# Editing a nanobody against sulfurtransferase TusA

The target is sulfurtransferase TusA from Rhodospirillales: MTTPSSETLLDVRGLSCPLPVLKAHRLLRDMSPGAKLRVLATDRASVADFQSFCRETGHALIAFGEEGPVLSFVIRRKTPPETASSSSSL

The starting nanobody, numbered sequentially along its chain: EVQLVESGGGLVQAGGSLRLSCAASGFISSRDGFGWYRQAPGKQRVVVASIFPFGITSYPDSVKGRFTISRDNAKNTVYLQMNSLKPEDTAVYYCAKFRPDDVDAEHWGQGTQVTVSS

Modelled complex:
């Protein structure tokens, strides 16, 4: 199922470190560059874990929210450098 | 094949410290996760420290603040620093390698005995 949408949802509520990050990594690896992943988690270690993950991988942590026990993260899949820059050479 | 060799175990008095080493050989990458597990006689083998890609570490509450896992990718070696040891920490300690980007152990060392006397 590869529907282009504004966000893909990953529900990892109830899972402990590092499973939220590992599952997010597996999804992001297969997502289109620039696509967004929303993650729902309850383990508070997820805050630091996703910060480290995005820093190490280059994905962007573009949003964080918290409602009661549920943490919400939005991660944008990094865009690899463009190699076809016509504007500069054409 | 991946091989894991633990060392650094021994006898130590309560309150003391030990550092365990796990030398990994074979195909090892910076994306591999590693864990330290322990097994006391008659008990299940349980995780006491894990290190994952992306700078992520994890510890159960029973050892949090006392145990620290670290890795040296240049030496393919994983360490467990154990401080403030208690008699209940007595066990055989195993190093394990997880599958890439996973939490399931796929390779195990032979174990090293840690005995904490009161």
């Amino acid at each position: 199922m590869t529907t282009p949408s504004s966000e893909t949802l990953l529900d990892v509520r109830g899972l402990s470190c590092p499973l939220p990050v590992l599952k997010a990594h597996r999804l992001l690896r297969d997502m289109s560059p620039g696509a967004k992943l929303r993650v729902l988690a309850t383990d508070r270690a997820s805050v630091a874990d996703f910060q480290s993950f995005c820093r190490e991988t280059g994905h962007a942590l573009i949003a964080f929210g918290e409602e009661g026990p549920v943490l919400s993260f939005v991660i944008r899949r990094k865009t690899p450098p463009e190699t076809a820059s016509s504007s500069s050479s054409l | 094949e991946v091989q894991l060799v633990e060392s650094g175990g021994g006898l130590v008095q309560a309150g003391g410290s030990l550092r365990l080493s796990c030398a990994a050989s074979g195909f090892i990458s910076s994306r591999d996760g590693f864990g330290w597990y322990r097994q006391a006689p008659g008990k299940q083998r349980v995780v006491v420290a894990s290190i994952f890609p992306f700078g992520i570490t994890s510890y159960p509450d029973s050892v949090k603040g006392r145990f620290t896992i670290s890795r040296d990718n240049a030496k393919n070696t994983v360490y467990l620093q154990m401080n403030s040891l208690k008699p209940e920490d007595t066990a055989v300690y195993y190093c394990a390698k997880f599958r890439p980007d996973d939490v399931d152990a796929e390779h195990w060392g032979q174990g090293t005995q840690v005995t904490v006397s009161s």

All structures and binding changes here are computed predictions, untested by experiment.

## Trial 1: D101Q

The starting nanobody is our first template, the design we edit and compare against. D101Q neutralizes its CDR3 residue Asp101, which grazes target Arg26. The binder bearing D101Q is predicted to underperform the template. It cannot be placed reliably on the target, so we can only infer that a negative charge near that arginine helps. Asp101 stays.

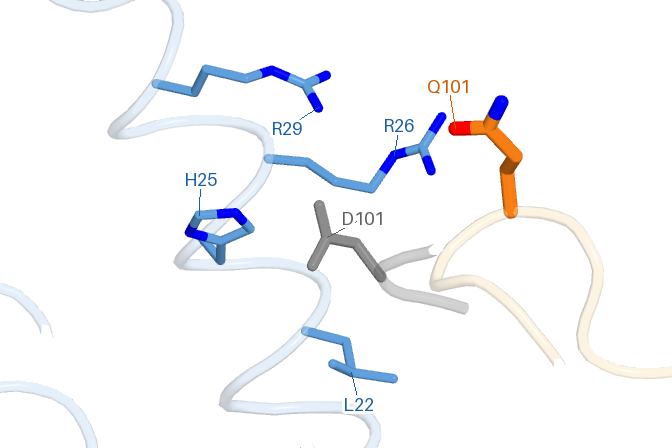
D101Q laid onto the template's pose, with the old side chain gray, the new one orange, and target Leu22, His25, Arg26 and Arg29 blue. Dashes in these pictures mark polar contacts in a single prediction; only those that persist from model to model count as bonds in the text.

## Trial 2: S58I and D101S

Binder Ser58, in CDR2, has no stable partner, while Asp101 lies at the edge of target Arg26. When S58I and D101S are applied, contact with the target should weaken. No dependable pose emerges. Losing the charge again is a plausible cause, though the isoleucine may contribute. Neither edit is kept.

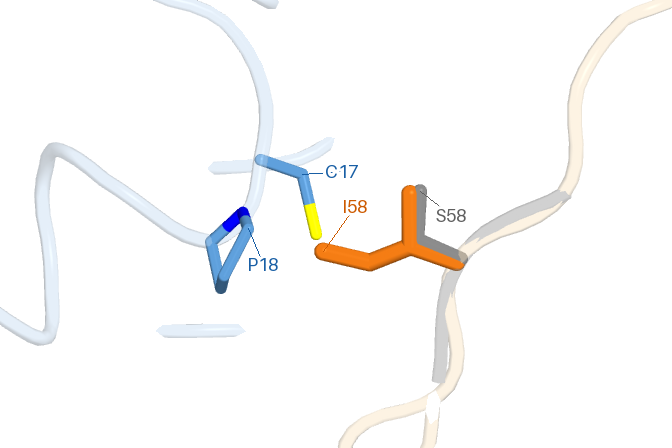
S58I overlaid on the template's pose, beside target Cys17 and Pro18.

## Trial 3: I56A

I56A shortens binder Ile56, which rests against target Val21 and Asp49. For this mutant, predicted target binding is diminished. Its position on the target becomes uncertain, and alanine is probably too small to cover the same surface. Ile56 stays.

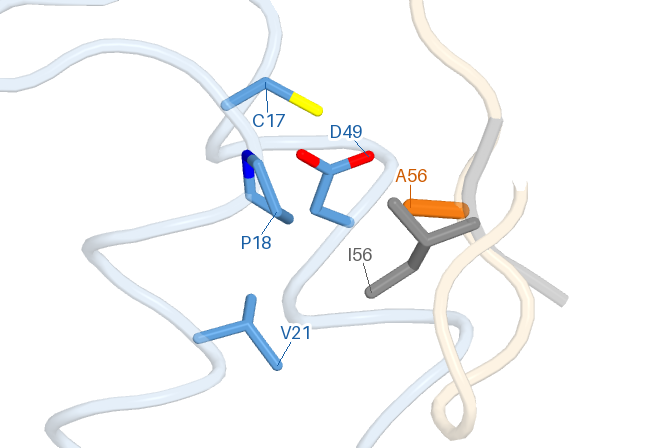
I56A overlaid on the template's pose, near target Pro18, Val21 and Asp49.

## Trial 4: F54N and T57M

In CDR2, Phe54 nestles among the target's helical residues His25, Phe53, Glu56 and Thr57. The binder's own Thr57 just brushes target Cys17. Put simply, F54N with T57M should make this binder stick less tightly. The complex is not modelled convincingly. Losing the ring is the likelier cause, but the edits are not separated, and both are dropped.

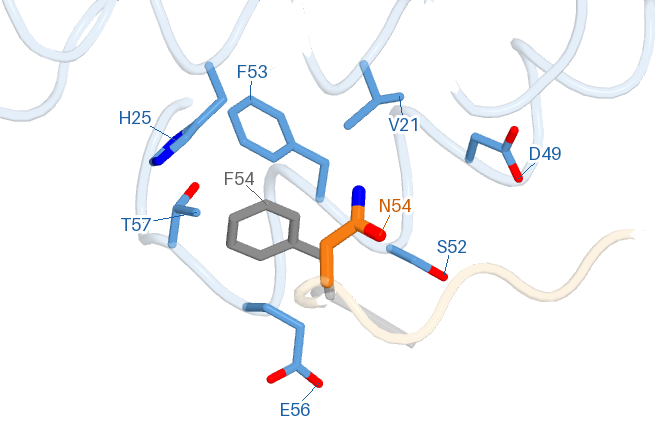
F54N overlaid on the template's pose, among target His25, Phe53, Glu56 and Thr57.

## Trial 5: F54Y

F54Y keeps the binder ring that fills this helical patch and adds a hydroxyl. The binder bearing it is predicted to fall short of the template, and it finds no clear pose. Perhaps the site lacks room or a hydrogen-bond partner for the hydroxyl. Phe54 stays.

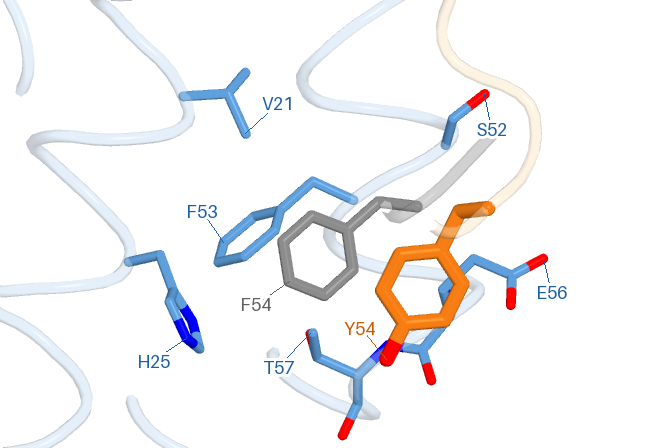
F54Y overlaid on the template's pose, among target Val21, His25, Phe53 and Glu56.

## Trial 6: F52Y and F54Y

Now F54Y is paired with a hydroxyl on binder Phe52, whose ring lies against target Pro18. When both edits are applied, contact with the target should weaken. The new contacts cannot be read with confidence. Since F54Y alone already fares worse, we learn little about F52Y. The template is unchanged.

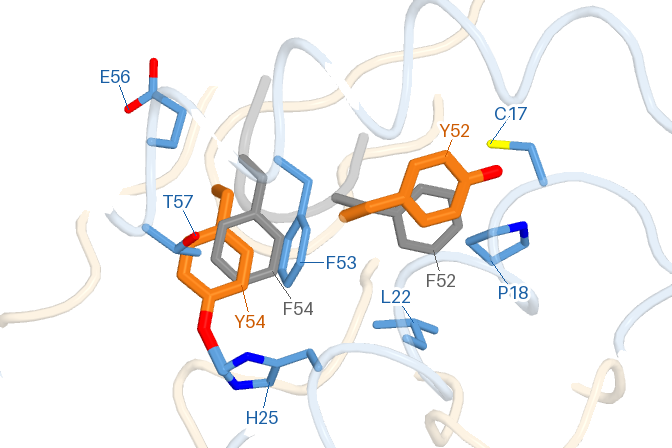
F54Y and F52Y, with target Pro18, His25, Phe53 and Glu56.

## Trial 7: R31S and V103P

Binder Arg31, in CDR1, sits near another positive charge, target Arg29. Binder Val103 leans on target Pro18. For the mutant with R31S and V103P, predicted binding is roughly preserved. The pose moves, and neither new residue holds a contact. Relief from repulsion may offset the lost packing, but neither edit is carried forward.

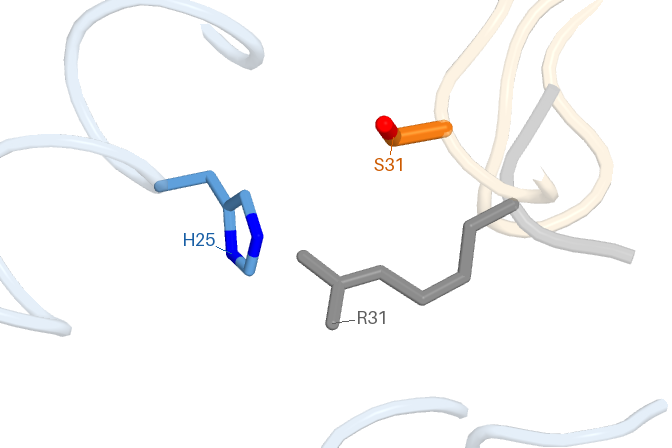
R31S, with target His25.

## Trial 8: R31L

R31L alone removes the binder's positive charge beside target Arg29. Put simply, it should make this binder stick more tightly. The binder repositions, and Leu31 has no lasting contact, so the gain probably comes from ending the repulsion. R31L joins the template.

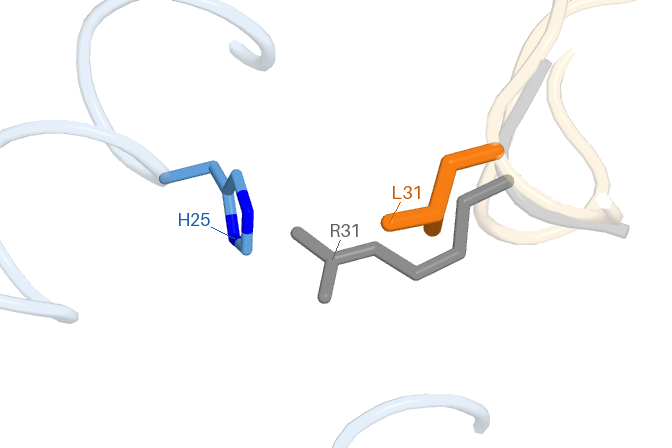
R31L, with target His25.

## Trial 9: F52Y, D101E and D102S

In this template, binder Phe52 covers target Pro18, binder Asp101 forms a salt bridge with target Arg26, and binder Asp102 skims target Leu22. The binder bearing F52Y, D101E and D102S is predicted to outperform the template.

Its Tyr52 still covers the proline, Ser102 has no regular partner, and Glu101 both pairs with the arginine and packs against it. Glutamate's extra reach may help, although no single edit can take the credit. All three are kept.

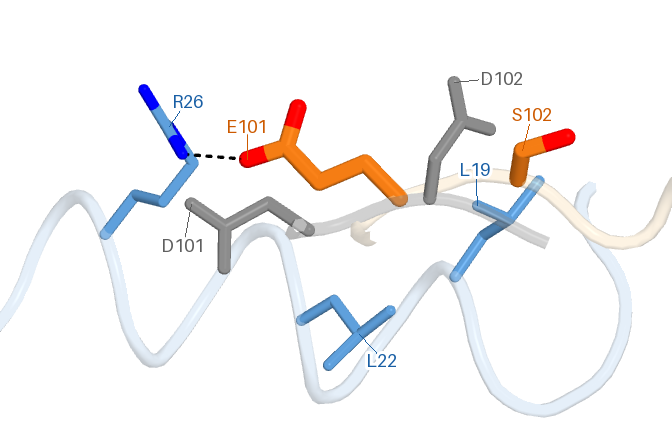
D101E and D102S, with target Leu19, Leu22 and Arg26.

## Trial 10: Y52L

Y52L replaces the binder ring on target Pro18 with a branched aliphatic side chain. For this mutant, predicted binding is greatly diminished, and no trustworthy pose remains. Aromatic faces stack well against proline, which suggests that hydrophobicity alone is not enough here. Tyr52 stays.

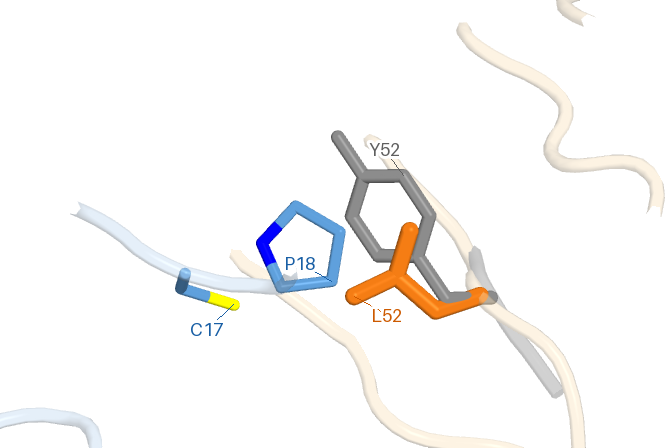
Y52L overlaid on the template's pose, beside target Cys17 and Pro18.

## Trial 11: Y52S and T57S

Y52S takes the same ring off target Pro18, and T57S trims binder Thr57, which now has no consistent contact. Put simply, the pair should make this binder stick far less tightly.

In a shifted pose, binder Ser52 touches the proline and hydrogen-bonds to target Asp49, while binder Ser57 grazes target Ala45. Binder Ser58 meets target Cys17, and binder Phe98 meets target Pro18 and Leu19. However, binder Phe54 loses a backbone hydrogen bond to target Ser52, and binder Ile56 leaves target Val21. The new contacts apparently cannot replace these and the ring. Both edits are dropped.

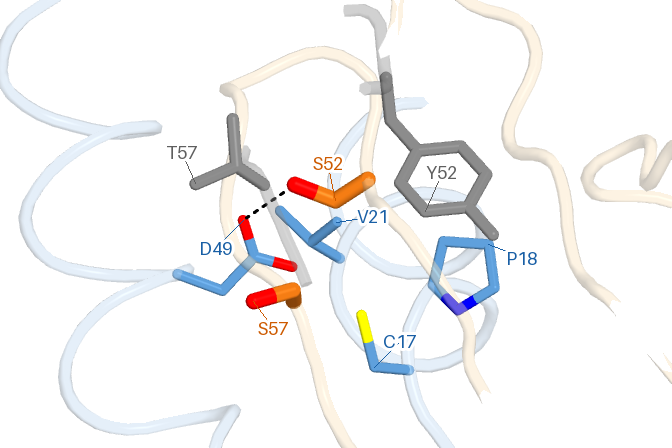
Y52S and T57S, with target Cys17, Pro18, Val21 and Asp49.

## Trial 12: F54P and S58K

Binder Phe54 fills the helical patch and bonds through its backbone to target Ser52, while binder Ser58 lightly touches target Cys17. The binder bearing F54P and S58K is predicted to underperform the template by a wide margin.

The pose changes. Binder Pro54 retains only target Glu56 and Thr57, and binder Ile56 loses target Val21 and Asp49. Binder Lys58 packs against target Cys17 and forms a salt bridge with Asp49. Binder Leu31 reaches target Arg26 and Arg29, and binder Tyr52 reaches target Val21. The lost CDR2 packing seems to outweigh these gains. Neither edit is kept.

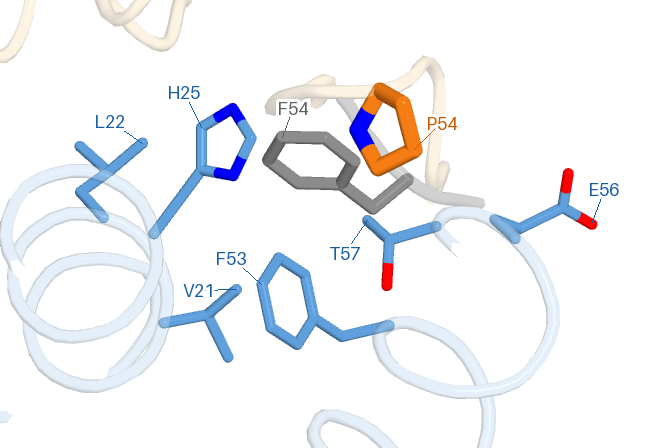
F54P, with target His25, Phe53, Glu56 and Thr57.

## Trial 13: R99G and A105I

Neither Arg99 nor Ala105, both in CDR3, steadily engages the target. When R99G and A105I are applied, binding should strengthen. The replacements also stay out of contact, so the contacts do not explain this result. Altered loop shape or reduced positive charge might contribute. Both edits join the template.

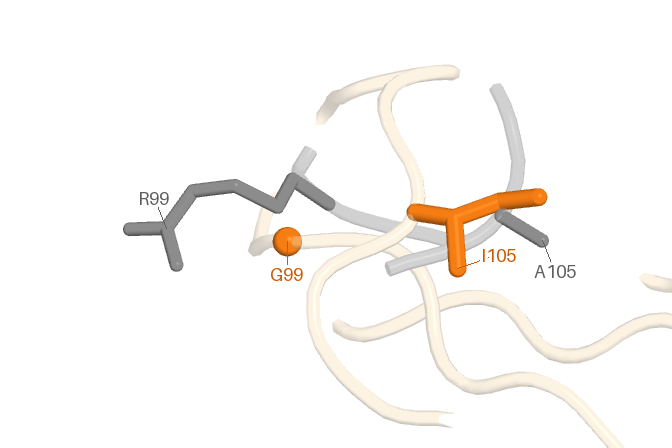
R99G and A105I, with no target residue near enough to draw.

## Trial 14: Y52F, I56L and S58G

Binder Tyr52 lies on target Pro18, binder Ile56 on target Val21 and Asp49, and binder Ser58 at the fringe of target Cys17. For the mutant with Y52F, I56L and S58G, predicted binding is sharply diminished.

Yet its Phe52 keeps the proline, its Leu56 keeps both partners and adds the proline, and its Gly58 loses only a faint contact. These contacts leave the drop unexplained. The missing hydroxyl, different branching or a looser backbone could each matter. The template stands.

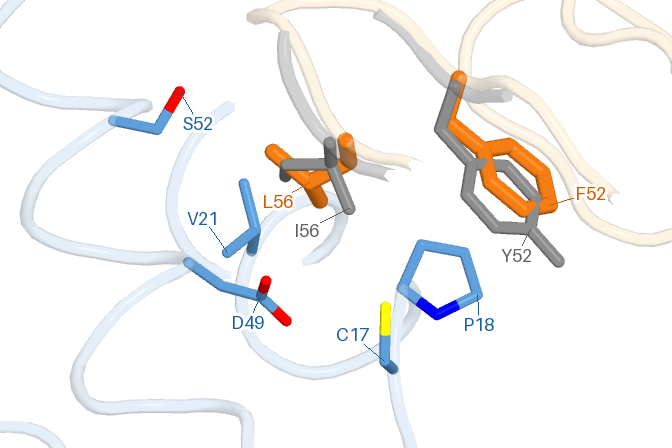
I56L and Y52F, with target Pro18, Val21 and Asp49.

## Trial 15: G55Y and P100S

Binder Gly55, in CDR2, scarcely reaches target Ser52 and Glu56, and binder Pro100, in CDR3, has no settled contact. Put simply, G55Y with P100S should make this binder stick more tightly.

Binder Tyr55 now lies against target Glu56, while binder Ser100 stays unengaged. Nearby, binder Pro53 gains target Leu22 and binder Phe54 gains target Val21. Broader CDR2 packing is a plausible reason, though a more flexible CDR3 may share the credit. Both edits are kept.

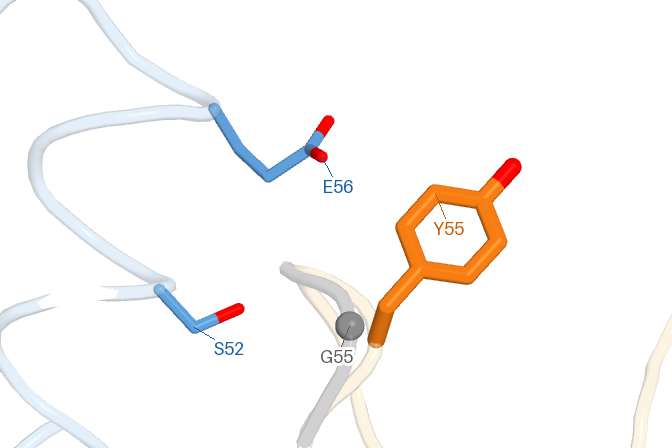
G55Y, with target Ser52 and Glu56.

## Trial 16: Y52M

Y52M exchanges the binder ring on target Pro18 for a flexible chain. The binder bearing it is predicted to underperform the template. Its Met52 still touches the proline, but its Glu101 loses the salt bridge to target Arg26. The ring may therefore help position other parts of the interface. Tyr52 stays.

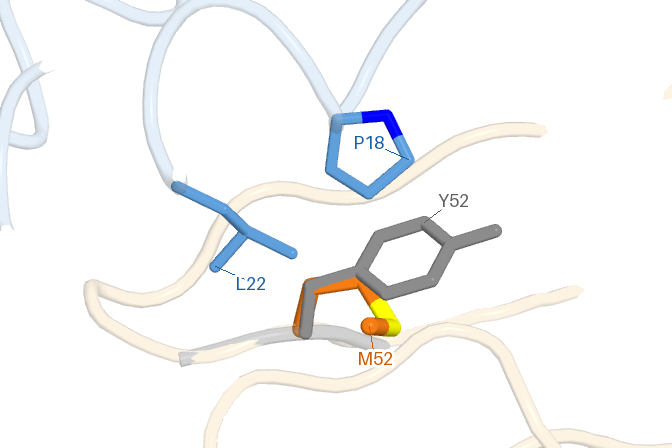
Y52M, with target Pro18 and Leu22.

## The design with R31L, F52Y, G55Y, R99G, P100S, D101E, D102S and A105I

The best design is the template from trial 15. It is predicted to bind far better than the starting nanobody, with a confidently modelled interface.

Its sequence is: EVQLVESGGGLVQAGGSLRLSCAASGFISSLDGFGWYRQAPGKQRVVVASIYPFYITSYPDSVKGRFTISRDNAKNTVYLQMNSLKPEDTAVYYCAKFGSESVDIEHWGQGTQVTVSS

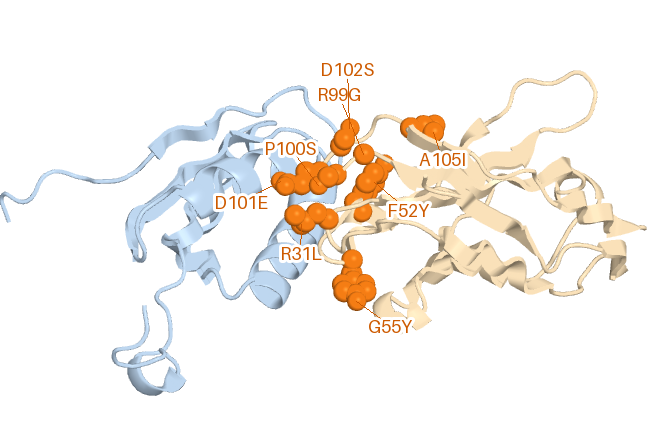
The whole complex, with the target pale blue, the binder pale orange and side chains that differ from the start as orange spheres.

The predictions favor an aromatic, hydrophobic CDR2. Binder Phe54 sits among target Val21, His25, Phe53, Glu56 and Thr57, with a backbone hydrogen bond to target Ser52. Binder Tyr52 covers target Pro18, joined by Val103 from CDR3. Binder Ile56 supplies branched bulk against target Val21 and Asp49, while binder Pro53 and Tyr55 extend the patch to target Leu22 and Glu56, respectively.

They also favor complementing target Arg26 and Arg29. Binder position 101 does best with an acid, and its glutamate forms salt bridges with both arginines and a backbone hydrogen bond with the former. Binder position 31 appears better left uncharged.

The changes to avoid in the binder, by these predictions, are removing the ring at 52, replacing Phe54 even with tyrosine, shrinking Ile56 and neutralizing position 101.